Biochemist: The target is endoribonuclease YbeY from Candidatus Liptonbacteria.

Target sequence: MVKIYSLEKKFVKFEKEAKKVVKDILDFLLVEKADLEVFFVSDQEIKKINWKYRKKEKPTNILSFSPPHDFPEHYLKENIGEVYLAPDFILKEGGSIKKLLAHGILHLLGFDHKKKEEAKKMEKKEEEIVVALGF

Starting minibinder: MSKRRKLTEEEAEKKVKARILFRIKNGPDSSNESKRDYIKIIPPIEYYEYSLKELKILLERYEKWLKKVKDKELKKDVKEIIEELKEEIKERQ

Predicted complex (target, then binder):
């Protein structure tokens, strides 16, 4: 189940396309059941979250959070987590909400880009998604 | 009104704001205090989206978790959620 939320009315225009894109990404990855929440937030809100998470007082394009392991909220083990996107920041930087959704979903599914080899694998999978779905 | 109803726009906005405030306060933290904050958001919003079977599984998991919780304040919140789940299950039967 994919739910998209907007903090501000100006972001609502992204919700329909984002929901389709997330479903297409999950289908491409053969993920049949995934509970995922996507939040469109302002630059100021994501800056505050980023400070607490990464100790950086600046906007970022995306943040993701996996669900806590010990919570009973595993509505049948399909919850992959939450993604926060700052559409104003993304678009100012010339970025793509679609590509960032692919990035965020891969991260929640256990891909990592901290080490060089892991980053290459994740980058390749991102490219496969982009090519297959025509982003 | 029943917790089974669809969220209004105002209630959905309140949920989004609560989730954002939670992440600003807690980040990825999973301490007992952060868990207390989190569970106040999740159960009230999600009940209407679960089947009866899923609610019964969730209740069983919360009851199991309660036995492991040592923090007095978290235990109190978990007991409240268990009672809410039991009421929701009763209403659907």
């Amino acid at each position: 189940m994919v739910k998209i939320y907007s903090l501000e009315k100006k972001f609502v225009k992204f919700e329909k396309e984002a929901k389709k894109v997330v479903k297409d990404i999950l289908d491409f990855l053969l993920v049949e059941k995934a509970d995922l929440e996507v939040f469109f937030v302002s630059d100021q809100e994501i800056k505050k979250i980023n400070w607490k998470y990464r100790k950086k007082e600046k906007p970022t394009n995306i943040l993701s959070f996996s669900p806590p392991h010990d919570f009973p909220e595993h509505y049948l083990k399909e919850n992959i987590g939450e993604v926060y996107l700052a559409p104003d920041f993304i678009l100012k930087e010339g970025g793509s909400i679609k590509k960032l959704l692919a990035h965020g979903i891969l991260h929640l599914l256990g891909f990592d880009h901290k080490k060089k080899e892991e980053a290459k694998k994740m980058e390749k999978k991102e490219e496969e998604i982009v090519v297959a779905l025509g982003f | 009104m029943s917790k089974r109803r669809k969220l209004t726009e105002e209630e959905a906005e309140k949920k989004v704001k609560a989730r954002i405030l939670f992440r600003i306060k807690n980040g990825p933290d999973s301490s007992n205090e952060s868990k207390r904050d989190y569970i106040k958001i999740i159960p009230p919003i999600e009940y209407y989206e679960y089947s009866l079977k899923e609610l019964k599984i969730l209740l069983e998991r919360y009851e199991k978790w309660l036995k492991k919780v040592k923090d007095k304040e978290l235990k109190k919140d978990v007991k409240e959620i268990i009672e809410e789940l039991k009421e929701e299950i009763k209403e659907r039967q």

All structures and binding effects discussed here are computed, not measured. What does the first candidate, E9R/L58V/Y62F, do?

Structural biologist: Predicted affinity rises sharply, and it becomes the template. In the binder's first helix, E9 had no stable contact, whereas R9 hydrogen-bonds to the backbone of target S6 and L7 and rests against V12. In the third helix, V58 meets target H74 where L58 met P72, and F62 keeps the tyrosine's contact with P72. The arginine's bonds look useful, but this candidate cannot divide the credit among three mutations.

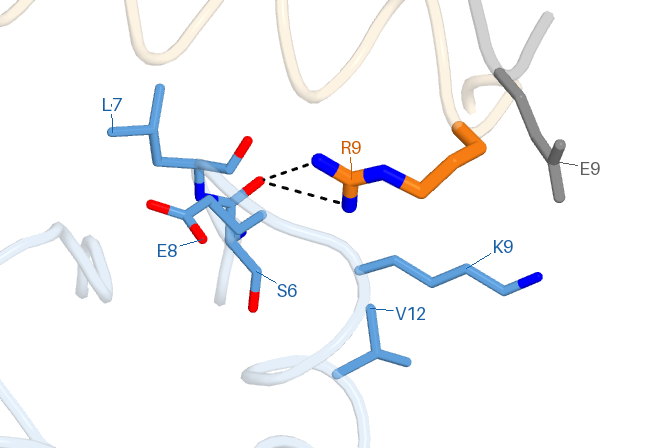
E9R near target S6, L7, K9 and V12, with the old side chain gray, the new one orange and target residues blue. Only one of the repeated predictions is pictured each time, with dashes for its possible hydrogen bonds; the discussion ignores those that don't recur across predictions.

Biochemist: What about Y38->R, in the binder's second helix?

Structural biologist: It scores far below the template. The tyrosine lay against target F71; the arginine moves to P68, and the pose shifts. Binder I20, R23 and P28 lose contacts with target L7, I49 and F65, respectively. In this template, the aromatic pairing may help hold the binder in position.

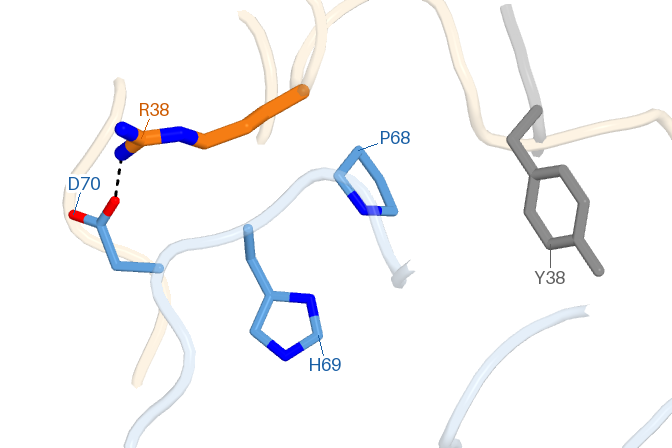
Y38R near target P68, H69 and D70, with the old binder laid onto the new pose.

Biochemist: And R61->K, in the third helix?

Structural biologist: That is predicted to be neutral, so R61 stays. The arginine hydrogen-bonds to the backbone of target E73, Y75 and L76. Lysine keeps the first two bonds, lets go of L76 and adds a salt bridge to E73, apparently an even trade.

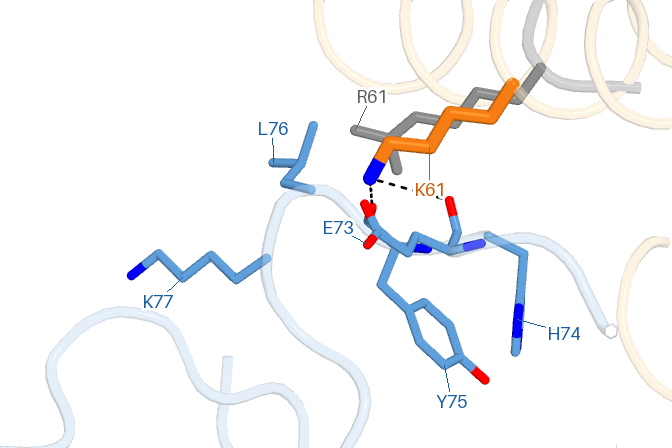
R61K beside target E73, H74, Y75, L76 and K77.

Biochemist: How does S30->L fare, in the loop after the first helix?

Structural biologist: Predicted affinity falls. Both side chains touch target P68, so the larger one finds no new partner. Meanwhile, binder I24 and P28 lose target I49 and F65, and binder W65 loses its hydrogen bond to the backbone of target D70. The extra bulk may nudge the binder out of place.

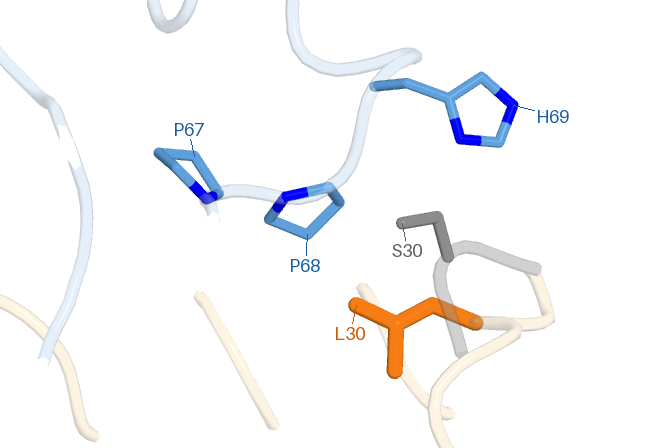
S30L beside target P67, P68 and H69.

Biochemist: What happens with G27->F, in the same loop?

Structural biologist: It is predicted to be strongly deleterious. The glycine only grazes target Y53 and F65, and with phenylalanine the binder cannot be placed reliably. The ring may not fit, or the loop may need a backbone shape that glycine allows, but there are no trustworthy contacts to decide.

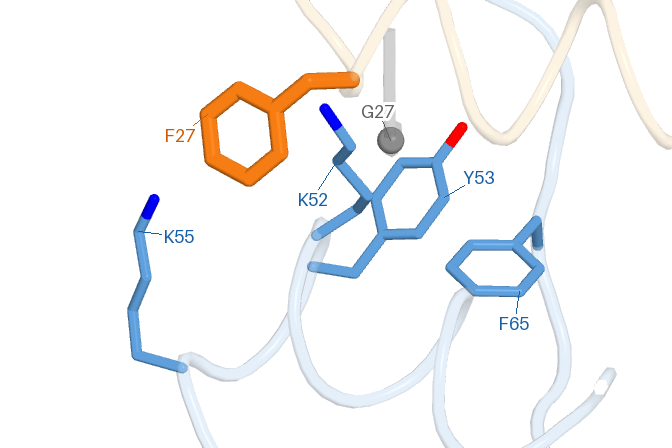
G27F near target K52, Y53, K55 and F65.

Biochemist: And Y50->A, between the binder's second and third helices?

Structural biologist: Predicted affinity drops steeply. The tyrosine brushes target K3, H74 and Y75, while alanine makes no lasting contact, and binder E49 loses its hold on target Y5. Such light contacts hardly explain the drop; perhaps the ring also supports the binder's own fold.

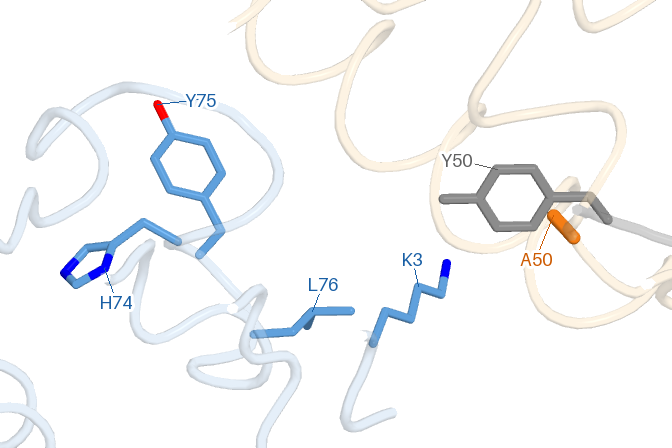
Y50A near target K3, H74, Y75 and L76.

Biochemist: What comes of Y38->R/W65->F/E91->K?

Structural biologist: The combination scores far below the template. Binder position 38 loses target F71 and finds no steady replacement. Binder F65 still lies against target F71 and P72, but lacks tryptophan's ring NH and the hydrogen bond to the D70 backbone. Position 91 stays off the interface. Y38->R was already costly alone, so the other two cannot be judged.

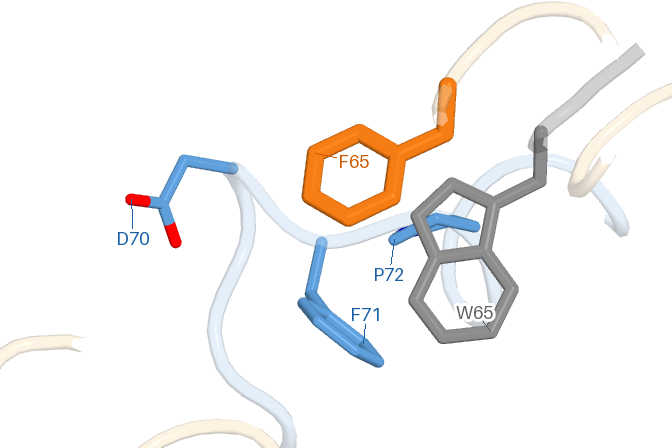
W65F beside target D70, F71 and P72.

Biochemist: What does F62->H do in the third helix?

Structural biologist: It is predicted to be highly deleterious. Phenylalanine sits against target P72, whereas histidine only skims F71. The pose shifts, with binder I20 losing target L7 and binder R23 losing I49 and Y84. A smaller, more polar ring seems a poor partner for this nonpolar patch.

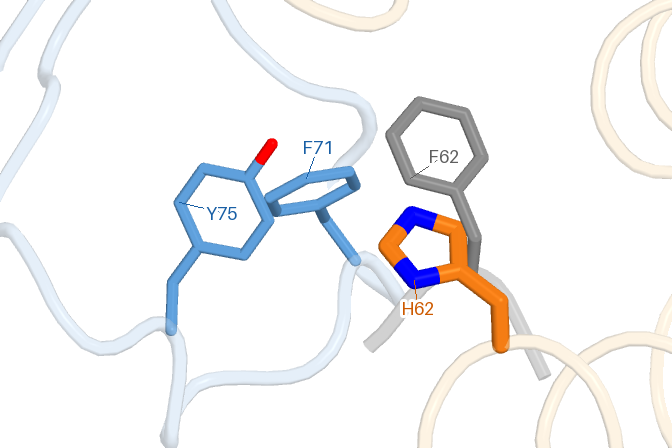
F62H near target F71 and Y75, with the old binder laid onto the new pose.

Biochemist: And R9->K, which keeps the charge?

Structural biologist: Predicted affinity falls a long way. Lysine retains neither the bonds to the backbone of target S6 and L7 nor the contact with V12, and binder L7, V16 and K17 each lose a contact too. Charge alone seems insufficient: arginine's longer reach and branched set of hydrogen-bond donors probably anchor this end of the helix.

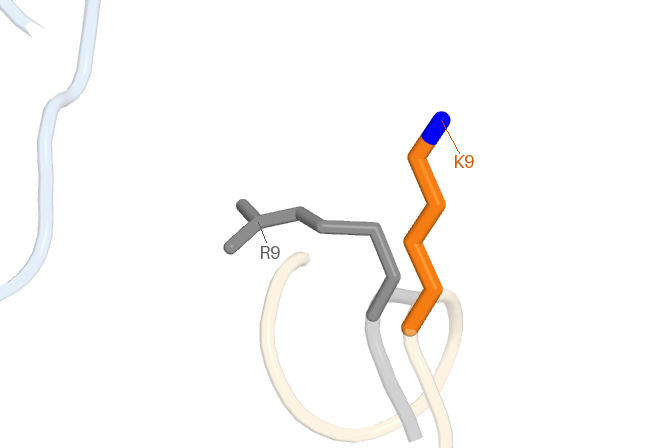
R9K, with the old binder laid onto the new pose and no target residue close enough to draw.

Biochemist: What about E13->D, one turn along that helix?

Structural biologist: It scores far below the template. Both acids make only glancing contact with target S6 and L7, but binder R9 now loses its bond to target L7 and its contact with V12. Glutamate may help position the arginine, or aspartate, a poorer helix former, may unsettle this stretch.

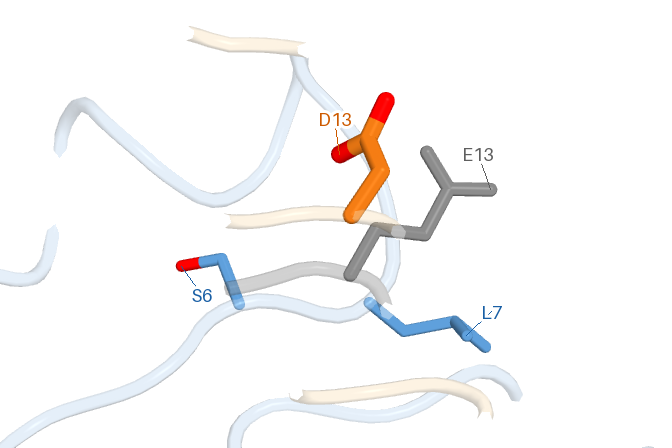
E13D near target S6 and L7.

Biochemist: How does I42->E fare, in the second helix?

Structural biologist: It is predicted to be strongly deleterious. Isoleucine rests on target H74; glutamate instead touches P68 and comes close to E73. Trading a hydrophobic contact for two neighboring negative charges is the likely cost.

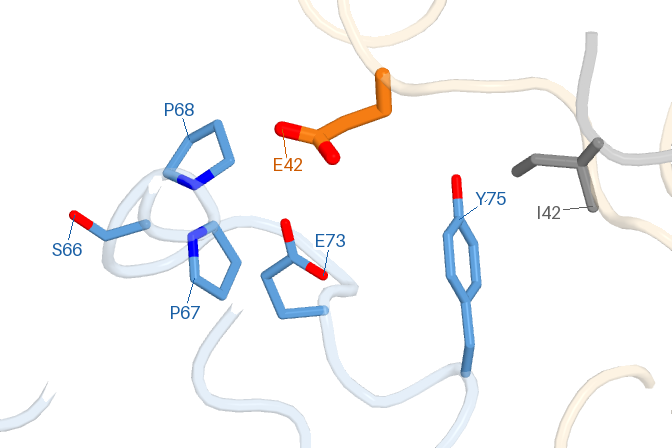
I42E near target P68, E73 and Y75, with the old binder laid onto the new pose.

Biochemist: And R4->N/Y38->R/W65->F?

Structural biologist: Predicted affinity falls sharply. Binder N4 settles against target M1, which R4 scarcely reached. However, R38 has no stable partner where tyrosine had target F71, and binder F65 keeps only P72, giving up F71 and the D70 hydrogen bond. Losing both rings' contact with F71 could matter, though the three effects cannot be separated.

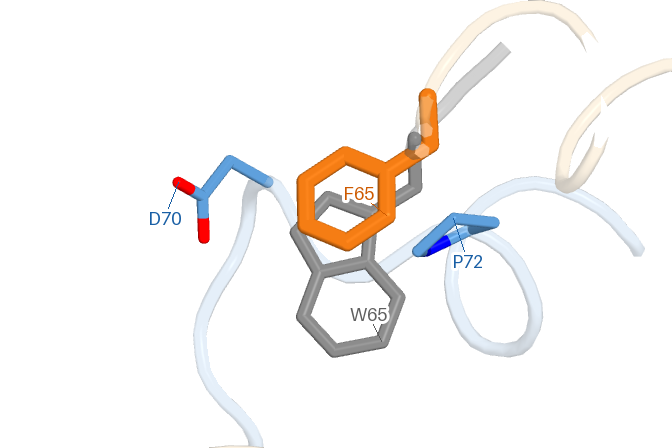
W65F near target D70 and P72, with the old binder laid onto the new pose.

Biochemist: What does P43->M do in the second helix?

Structural biologist: It is predicted to be beneficial and becomes the template. Proline had no regular contact, methionine just reaches target F71, and binder E49 loses target Y5, so the contacts do not explain the gain. Removing proline restores a backbone NH, which may let the helix adopt a more suitable shape.

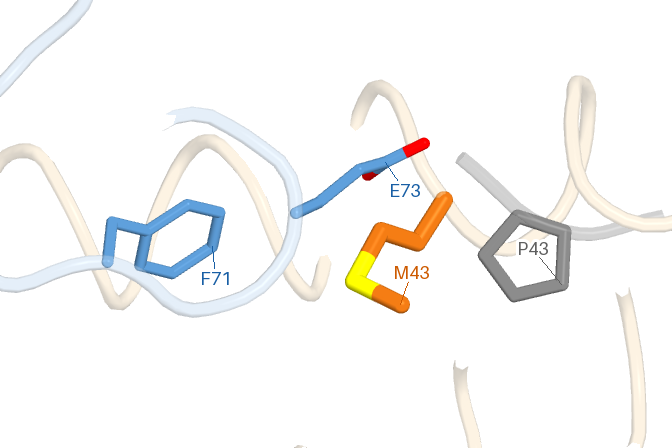
P43M near target F71 and E73.

Biochemist: What does Y38->R do on this template?

Structural biologist: It scores above the template and is carried forward. Here the tyrosine touched target F71 and hydrogen-bonded to H74. Arginine gives up H74 but contacts both P68 and F71. Binder M43 now rests fully on F71, while binder E54 gains target H74 and V58 gains E73. The only sequence difference from the earlier single Y38->R candidate is M43, which apparently lets arginine fit without abandoning F71.

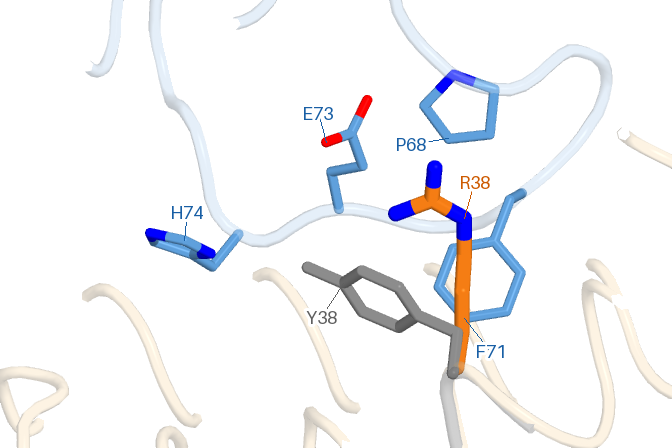
Y38R beside target P68, F71, E73 and H74.

Biochemist: What about V16->F/I24->Y/V58->Y?

Structural biologist: It scores far below the template, with no dependable pose to inspect. In the template, V16 nestles among target Y5, S6, L7 and F39, I24 meets K48 and I49, and V58 meets E73 and H74. Aromatic rings may overcrowd these occupied sites, but no single mutation can be blamed.

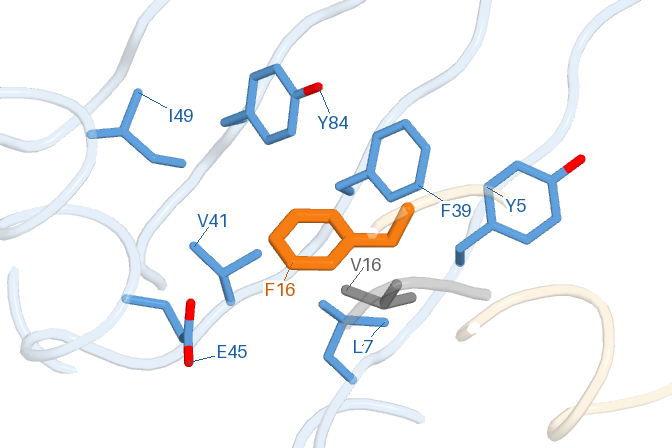
V16F among target Y5, L7, F39, V41 and Y84.

Biochemist: And F62->Y, restoring the starting residue?

Structural biologist: That is predicted to be strongly deleterious. Phenylalanine contacts target F71 and P72, while tyrosine meets Y75 instead. Binder M43 loses F71, and binder R4 and Y50 lose hydrogen bonds to target H74. Tyrosine did reach P72 in the starting design, but in these surroundings its hydroxyl seems hard to accommodate.

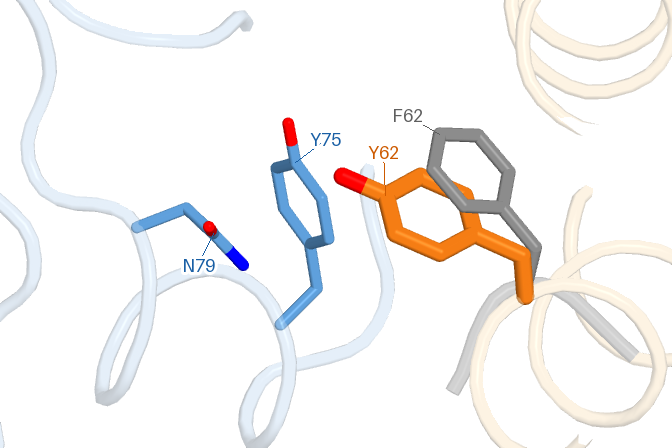
F62Y near target Y75 and N79, with the old binder laid onto the new pose.

Biochemist: Which design comes out best overall?

Structural biologist: The one carrying E9->R/Y38->R/P43->M/L58->V/Y62->F. It scores far above the starting design, and its interface is modelled with confidence.

Final sequence: MSKRRKLTREEAEKKVKARILFRIKNGPDSSNESKRDRIKIIMPIEYYEYSLKELKIVLERFEKWLKKVKDKELKKDVKEIIEELKEEIKERQ

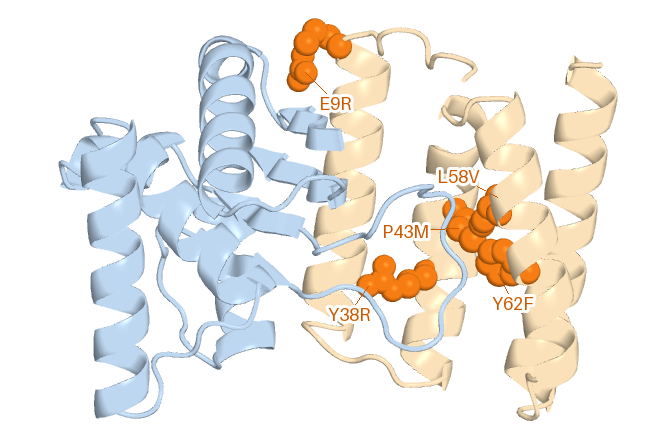
The whole final complex, with the target pale blue, the binder pale orange and the side chains that differ from the start as orange spheres.

Biochemist: So what does this target want from a binder?

Structural biologist: The predictions favor a grip on two regions. Along the first helix, they favor arginine at binder position 9, bonding to the backbone of target S6 and L7, with glutamate at 13. Aliphatic V16, I20 and I24 cover the surface running from target Y5 and F39 to I49, while binder K15, R19 and R23 pair with target E37 and E82. Of those six, only V16 and I24 are varied, and only together.

At the target's loop from P68 to L76, the predictions favor nonpolar side chains around F71 and P72: phenylalanine at binder position 62, methionine at 43 and probably tryptophan at 65. Position 61 accepts arginine or lysine for bonding to that loop's backbone, and arginine at 38 is favored only once M43 is present.

They disfavor bulk at binder positions 27 and 30, an acid in place of I42, polar rings at 62 and trimming Y50 to alanine. Even conservative swaps, such as lysine at 9 or aspartate at 13, carry a large predicted cost.